The target is a nuclear transport factor 2 family protein from Litorivivens sp., or possibly one domain of it.

Target sequence: MDIIALFKAYAEAFELTYEDDDWSRLEPHFAPQACYLPGNGQTLNGREKVIAYLRDNVNKIDRRFDSRAPSLVDAAITDNQFKLTWRAEYKKEGLPDLVIGGLEIATFEDGRIVHLEDIYEPEVVAGFEWWMSEYGDRLV

Starting nanobody, numbered sequentially along its chain: QVQLVETGGGLVQPGGSLRLSCTASGFSWLILTMTWYRQAPGKQRELVAVISVVDNKINYTDSVRGRFTISRDNTKNMVYLQMNSLKPEDTAVYYCNVDNDGSWGQGTQVTVSS

Here is the predicted structure of the unmutated complex.
């Protein structure tokens, strides 16, 4: 199965999961031993922990905004890795827009994600932390 | 609901130029490949040009290579086809598509006639 199709299927499953909160949908996309590096120094080992972290992060951050608009900046394939440069614009009525972006690297073995990594530039991290310190208490 | 809207067609003389545009809405935000097809009366829809954001790969069917240029705007999910040195055999309805989705727009008519 090609890497493009595998990543597309994961991304589409994630969108559906975001809409209906059915996180079990993501299980077949991850290897049982999958590892996730979310870009904050943590390492999540095992599919169950990876999916739990994704769910908790969406609930803690993304769902607190009125809308989010992700977009594609760039993509590349190296061997069994799909590399996605993405951007997202978050809106909350009465607050300035928050724009973030990063690099996500998905490594595939046997048709499943074995390693997922999110990488952020230091300026993006600092901007997000500043935004949250200024306006985070006004999110629902 | 997914929607593809093609614009920019028209009637031009041989040797003329047109620029087609296509807007994709209702699709997943992750559109990796955008394609232009064309269909002349009584013929099957045929590939014209394809652009993939993955490694920035672009391909054309031989009959348009060097005359047509495909490009895209990822933030707006738009794809364009710049058509130069148009010939009567380029006359067709032009359609865009994304990631080989089964949905189609109405297309835009290009007519090259003296």
């Amino acid at each position: 199965m090609d890497i493009i199709a595998l990543f597309k299927a994961y991304a589409e499953a994630f969108e559906l999961t975001y809409e209906d909160d059915d996180w079990s949908r993501l299980e077949p996309h991850f290897a049982p031993q999958a590892c996730y590096l979310p870009g904050n120094g943590q390492t999540l080992n095992g599919r169950e922990k990876v999916i739990a972290y994704l769910r908790d992060n969406v609930n803690k951050i993304d769902r607190r905004f009125d809308s989010r608009a992700p977009s594609l900046v760039d993509a590349a394939i190296t061997d069994n890795q799909f590399k996605l440069t993405w951007r997202a614009e978050y809106k909350k009525e009465g607050l300035p827009d928050l724009v973030i972006g990063g690099l996500e690297i998905a490594t595939f073995e046997d048709g499943r994600i074995v390693h997922l990594e999110d990488i952020y530039e230091p300026e993006v991290v600092a901007g997000f932390e500043w935004w949250m310190s200024e306006y985070g208490d006004r999110l629902v | 609901q997914v929607q593809l809207v093609e614009t920019g067609g028209g009637l031009v003389q041989p040797g003329g130029s047109l620029r087609l545009s296509c807007t994709a809405s209702g699709f997943s935000w992750l559109i990796l490949t955008m394609t232009w097809y064309r269909q002349a009366p009584g013929k099957q829809r045929e590939l014209v040009a394809v652009i993939s954001v993955v490694d920035n790969k672009i391909n054309y069917t031989d009959s348009v290579r060097g005359r047509f240029t495909i490009s895209r705007d990822n933030t707006k999910n738009m794809v364009y086809l710049q058509m130069n040195s148009l010939k009567p055999e380029d006359t067709a309805v032009y359609y865009c598509n994304v990631d080989n989705d089964g949905s189609w727009g109405q297309g835009t008519q290009v007519t090259v006639s003296s």

None of these binders has been made or assayed, so every structure and outcome is a computed prediction.

## Design 1: positions 30 and 53

What happens with phenylalanine in place of both Leu30 in the binder's CDR1 loop and Val53 in CDR2?

Prediction: affinity falls. Phe30 keeps leucine's contacts with target Phe7, Lys8 and Leu84 and adds Ala11, Leu72 and Phe82, but loses the backbone hydrogen bond to Lys8. Phe53 retains target Leu72 while trading Asp74 and Ala75 for Val73. Either ring could be responsible.

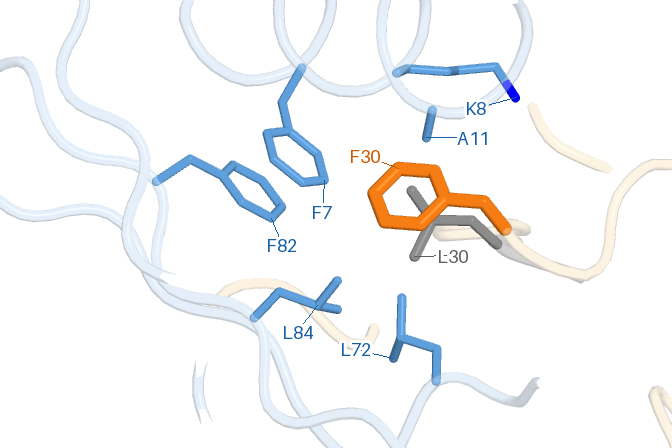
Phenylalanine for Leu30 near Phe7, Lys8 and Leu84, with the old side chain gray, the new one orange and target residues blue. Here and below, any dashes link polar atoms that lie close in one sampled model; only those that persist from model to model count as bonds in the text.

## Design 2: positions 32 and 53

What about phenylalanine in place of CDR1's Leu32, with serine in place of Val53?

Prediction: affinity holds about level. Like leucine, Phe32 meets target Lys8, Leu72 and Phe82, and it also reaches Ile4 and Ala75. Small, polar Ser53 only grazes the strand valine rested on, so a gain may offset a loss.

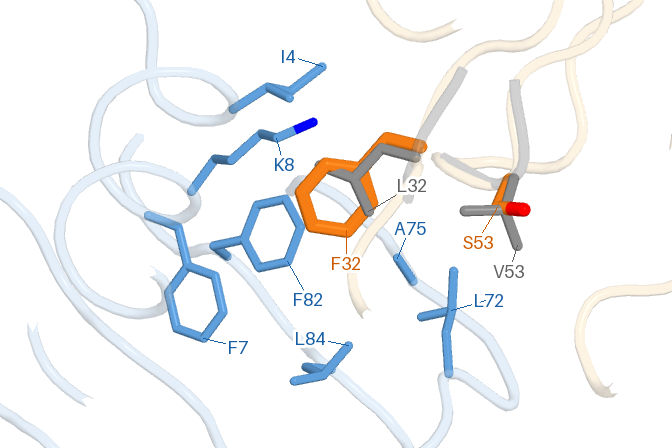
Phenylalanine for Leu32 and serine for Val53, beside target Ile4, Leu72 and Phe82.

## Design 3: positions 32 and 55

Suppose we put arginine in place of Leu32 and threonine in place of CDR2's Asp55?

Prediction: affinity falls sharply. The complex cannot be modelled reliably. Asp55 only brushed the target, so suspicion rests on arginine, which would bring positive charge to a greasy site beside target Lys8.

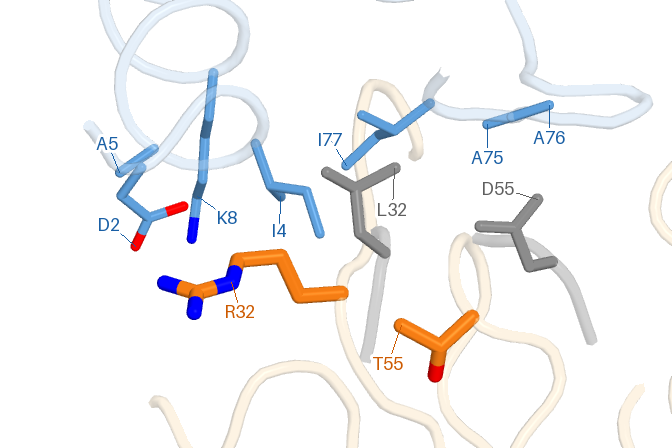
Arginine for Leu32 and threonine for Asp55, with target Ile4, Lys8 and Ile77.

## Design 4: positions 28 and 56

How does the binder fare with arginine in place of CDR1's Ser28 and valine in place of CDR2's Asn56?

Prediction: there is little change in affinity. Arg28 forms a salt bridge with target Glu12, which serine hardly reached, while Val56 gives up a faint touch on Asp74. Binder Leu30 and Val53 lose some packing, perhaps cancelling any benefit.

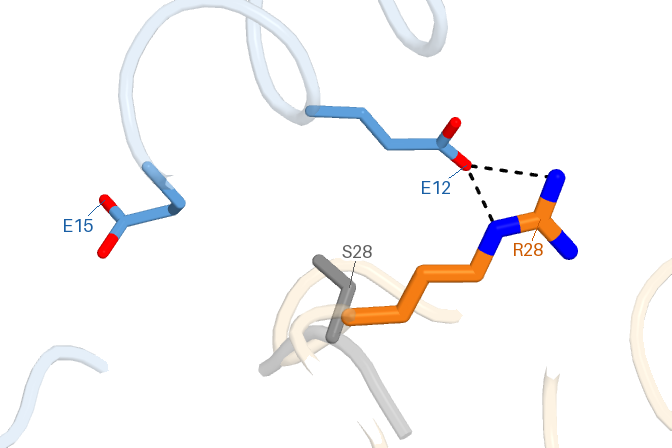
Arginine for Ser28, with target Glu12 and Glu15.

## Design 5: positions 28 and 99

Now pair arginine in place of Ser28 with alanine in place of CDR3's Asp99. What follows?

Prediction: a large fall in affinity. Alanine cannot keep aspartate's salt bridge to target Lys8, and binder Leu30's backbone bond to that lysine goes too. Arg28 touches Glu12, now without a salt bridge. Since design 4 tolerated it, Ala99 is the likelier cause.

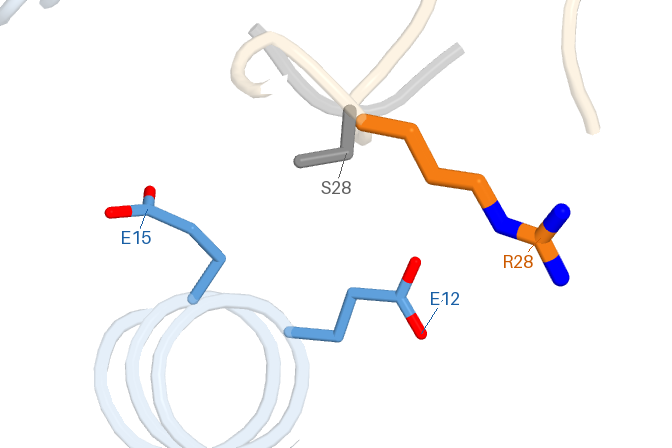
Arginine for Ser28, shown against target Glu12 and Glu15.

## Design 6: positions 28 and 99

And with alanine in place of Ser28 and valine in place of Asp99?

Prediction: affinity again falls steeply. No dependable binding arrangement emerges. Ser28 had little contact to lose, whereas valine removes the charge that paired with target Lys8, which probably matters more.

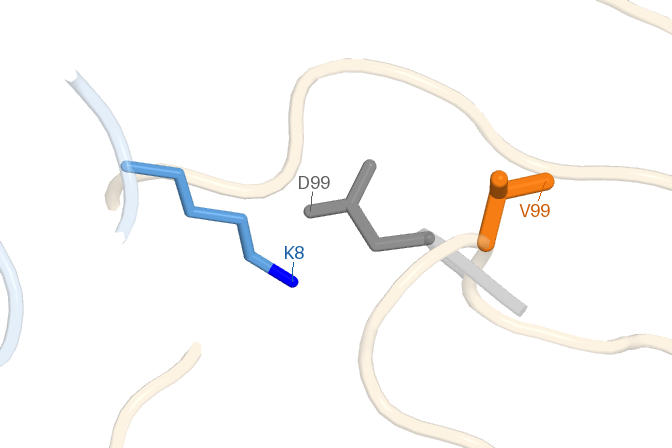
Valine for Asp99, beside target Lys8.

## Design 7: positions 28 and 30

What comes of isoleucine in place of Ser28 and lysine in place of Leu30?

Prediction: affinity falls a long way. The binder's placement becomes uncertain. Leu30 lay against target Phe7, Lys8 and Leu84, where a positive charge would plausibly be unwelcome, though Ile28 may contribute.

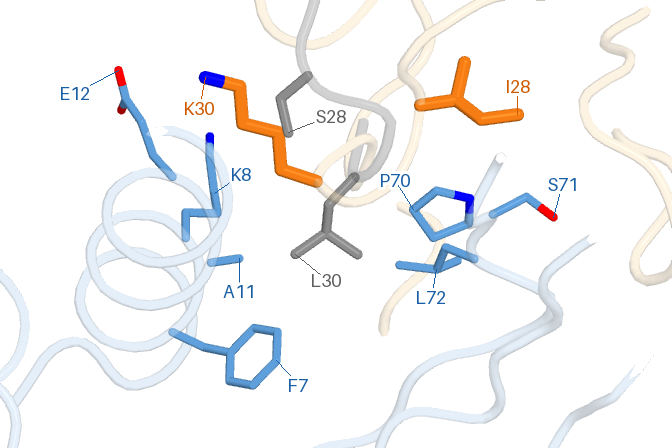
Isoleucine for Ser28 and lysine for Leu30, near target Phe7, Lys8 and Glu12.

## Design 8: positions 30 and 55

What if phenylalanine in place of Leu30 comes with tyrosine in place of Asp55?

Prediction: affinity stays roughly the same. Phe30 spreads as in design 1, but keeps its backbone bond to target Lys8. Tyr55 turns a faint contact into packing against Ala76 and hydrogen bonds to the backbone of Ala75 and Ile77. Meanwhile binder Leu32 loses Lys8 and Phe82, which may offset these gains.

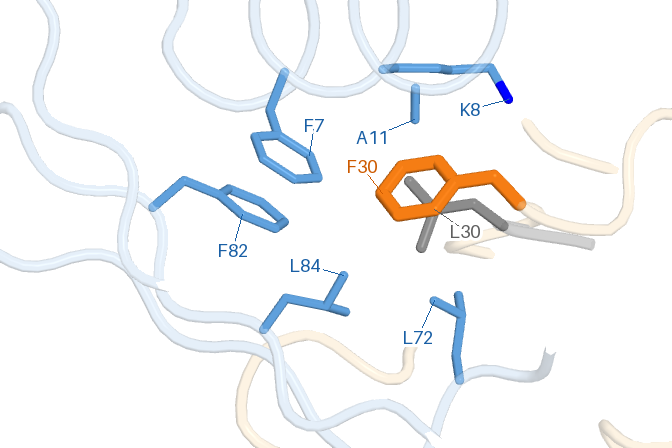
Phenylalanine for Leu30, among target Phe7, Ala11, Phe82 and Leu84.

## Design 9: positions 55 and 101

Take glutamate in place of Asp55 and serine in place of CDR3's Asp101. Where does that leave the binder?

Prediction: affinity rises. Both swaps carry forward into a new running best. Neither new residue holds a lasting target contact, and the old ones offered little or none. Framework Asn74 gains target Leu72 and binder Leu30 loses Leu84, but both shifts also occurred in design 4, so contacts do not explain the rise.

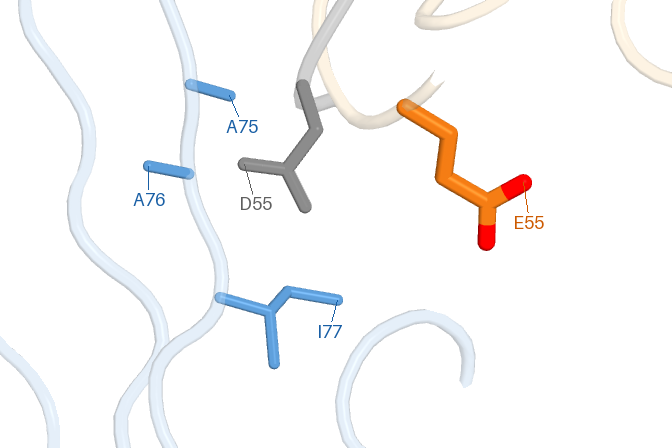
Glutamate for Asp55, near target Ala75, Ala76 and Ile77.

## Design 10: positions 32 and 99

On this new background, what does glutamate in place of both Leu32 and Asp99 do?

Prediction: affinity falls heavily. Glu32 abandons leucine's contacts with target Ile4 and Phe82 and only skims Lys8. Glu99 keeps the charge but loses the salt bridge, and binder Leu30's backbone bond disappears. Negative charge near Lys8 seems insufficient without the proper geometry.

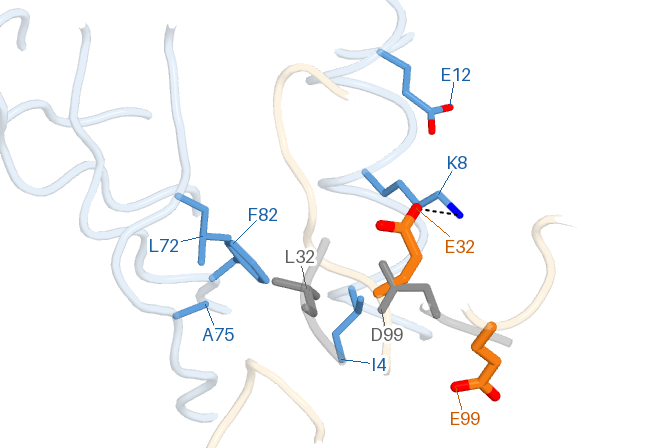
Glutamate for Leu32 and Asp99, around target Ile4, Lys8 and Phe82.

## Design 11: positions 57 and 99

How about serine in place of CDR2's Lys57 and asparagine in place of Asp99?

Prediction: the fall in affinity is large. Ser57 drops lysine's salt bridge to target Asp74. Asn99, shaped like aspartate but neutral, drops the bridge to Lys8, and binder Leu30 again loses its backbone bond. This design alone cannot separate the losses.

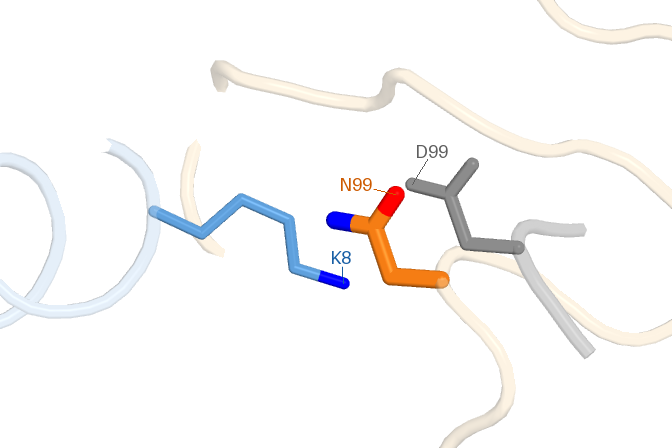
Asparagine for Asp99, next to target Lys8.

## Design 12: positions 27 and 57

What if serine in place of Lys57 is joined by isoleucine in place of CDR1's Phe27?

Prediction: affinity rises. This becomes the running best, with both swaps retained. Position 27 has no stable contact before or after, and the bridge to target Asp74 is lost. Binder Val54 gains Ile4 while Leu30 loses Leu72, leaving the improvement unexplained. Still, that bridge looks dispensable, which points to Asn99 in design 11.

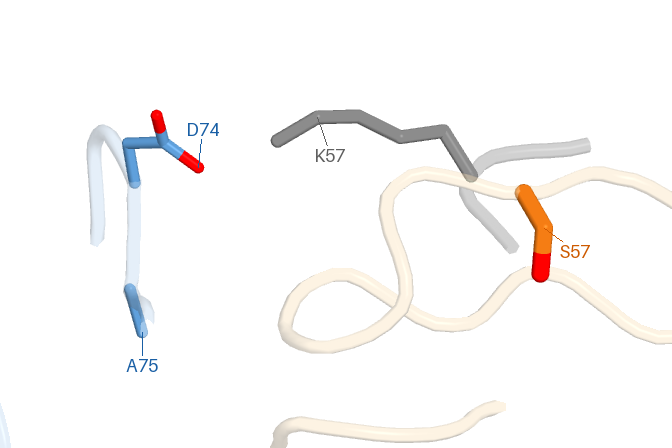
Serine for Lys57, with target Asp74 and Ala75.

## Design 13: positions 32 and 53

What is the effect of methionine in place of Leu32 and isoleucine in place of Val53?

Prediction: affinity falls. Met32 keeps target Lys8 and Phe82 and adds Ile4, while Ile53 retains valine's partners. However, binder Trp29 loses Leu84 and Val54 loses Ala75, suggesting that even conservative swaps can unsettle their neighbours.

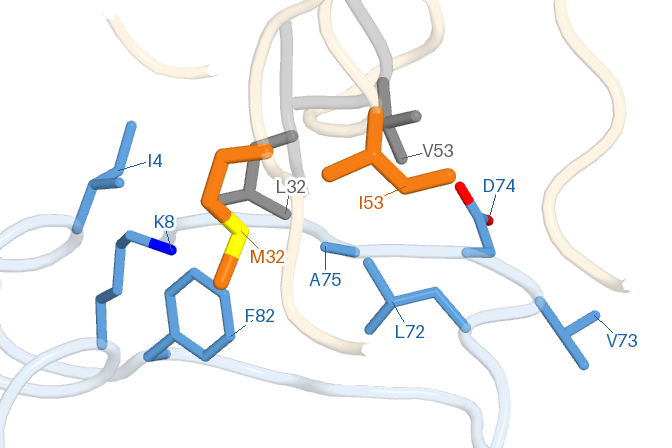
Methionine for Leu32 and isoleucine for Val53, with target Ile4, Leu72 and Phe82.

## Design 14: positions 30 and 32

Consider tryptophan in place of Leu30 and isoleucine in place of Leu32. What would you expect?

Prediction: a fall in affinity. Trp30 adds target Ala11, Leu72 and Leu84, but keeps only its backbone bond with Lys8. Ile32 trades Lys8 and Phe82 for Ile4. New backbone bonds from CDR2 to Ala75 apparently cannot compensate for the lost packing.

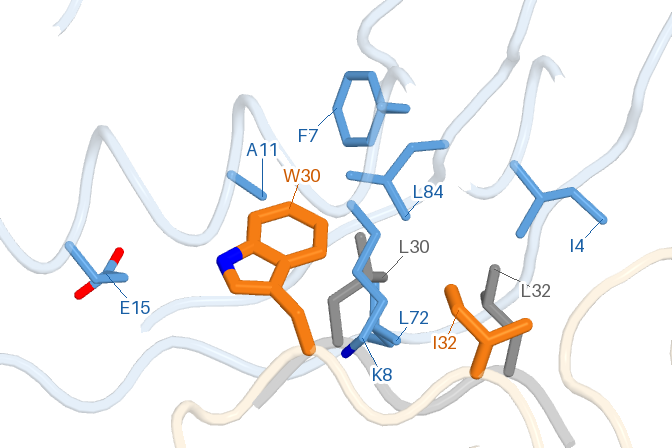
Tryptophan for Leu30 and isoleucine for Leu32, near target Ile4, Phe7 and Lys8.

## Design 15: positions 32 and 54

What results from valine in place of Leu32 and leucine in place of CDR2's Val54?

Prediction: here affinity falls. Leu54 keeps target Ile4, Ala75 and Ile77 and adds Ala76, but the shorter Val32 loses Lys8 and Phe82. As with isoleucine, branching near the backbone may suit position 32 poorly.

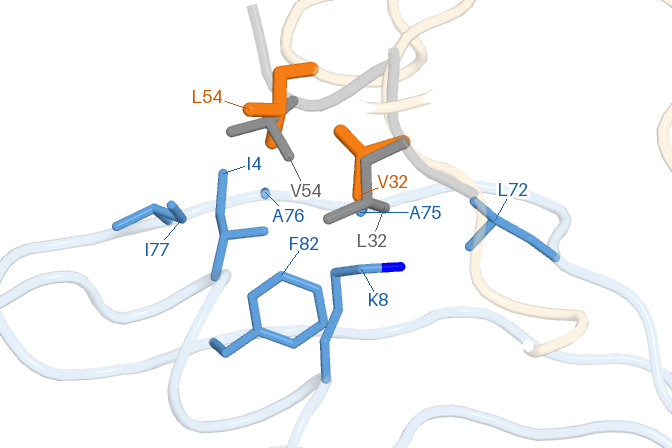
Valine for Leu32 and leucine for Val54, with target Ile4, Ile77 and Phe82.

## Design 16: positions 54 and 99

What about isoleucine in place of Val54, alongside asparagine in place of Asp99?

Prediction: affinity falls drastically. The model gives no trustworthy complex. Ile54 adds only a methylene group, so losing the charge facing target Lys8 is the likelier explanation.

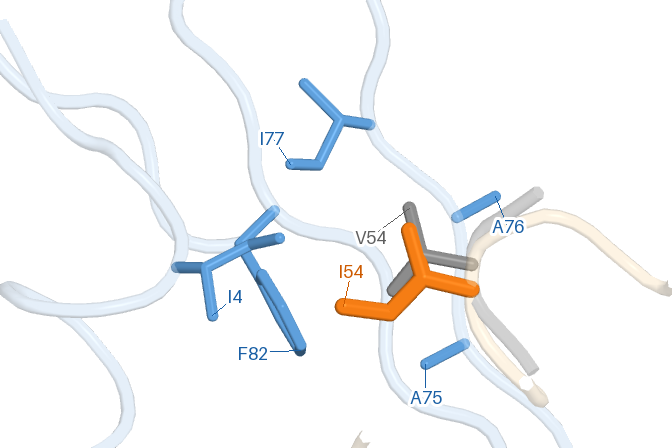
Isoleucine for Val54, overlaid on the running best's pose near target Ile4, Ala75 and Ile77.

## Design 17: positions 29 and 32

What happens with phenylalanine in place of CDR1's Trp29 and tyrosine in place of Leu32?

Prediction: affinity falls severely. The new contacts cannot be established. Trp29 lay across target Pro70, Ser71, Leu72 and Leu84 and hydrogen-bonded to Glu15, a bond phenylalanine's ring cannot make. Tyr32 might also bury a hydroxyl near Phe82, so either swap could be responsible.

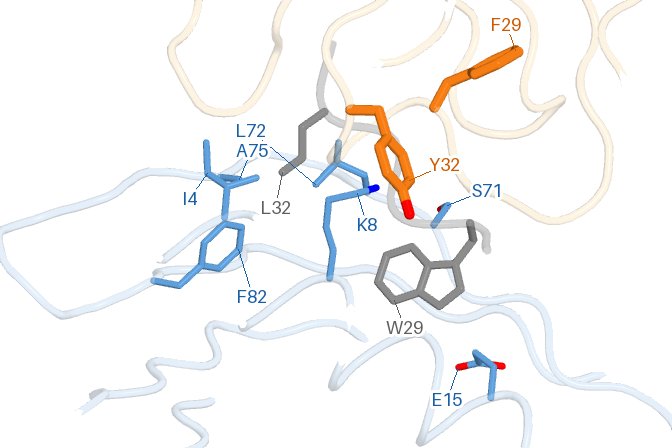
Phenylalanine for Trp29 and tyrosine for Leu32, overlaid on the running best's pose near target Glu15, Leu72 and Phe82.

## What the target wants

Design 12 is the overall best, combining Ile27, Glu55, Ser57 and Ser101. Its predicted affinity exceeds the starting nanobody's, and its interface is modelled with moderate confidence.

Final sequence: QVQLVETGGGLVQPGGSLRLSCTASGISWLILTMTWYRQAPGKQRELVAVISVVENSINYTDSVRGRFTISRDNTKNMVYLQMNSLKPEDTAVYYCNVDNSGSWGQGTQVTVSS

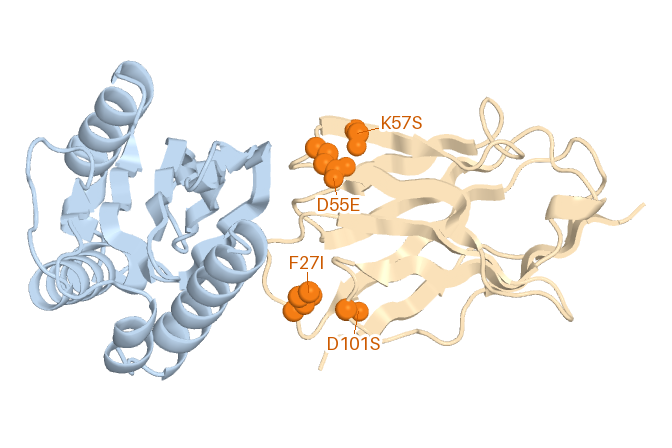
The final complex, with the target pale blue, the binder pale orange and changed side chains as orange spheres.

The predictions favor hydrophobic side chains between the target's helix and strands: binder Trp29 beside Glu15 and Leu72, Leu30 against Phe7 and Lys8, and Leu32 against Lys8 and Phe82. Phenylalanine is tolerated at 30 or 32 in some pairings. Small, nonpolar Val53 and Val54 cover the target strand from Leu72 to Ile77, helped by framework Asn74, which hydrogen-bonds to Leu72's backbone.

Most consistently, they favor binder Asp99 paired with target Lys8, since every design replacing it falls sharply. They argue against charges at 30 or 32, and against adding contacts at the expense of existing ones. The improvements come from positions that end up without stable target contacts, and because swaps always arrive in pairs, none earns the credit alone.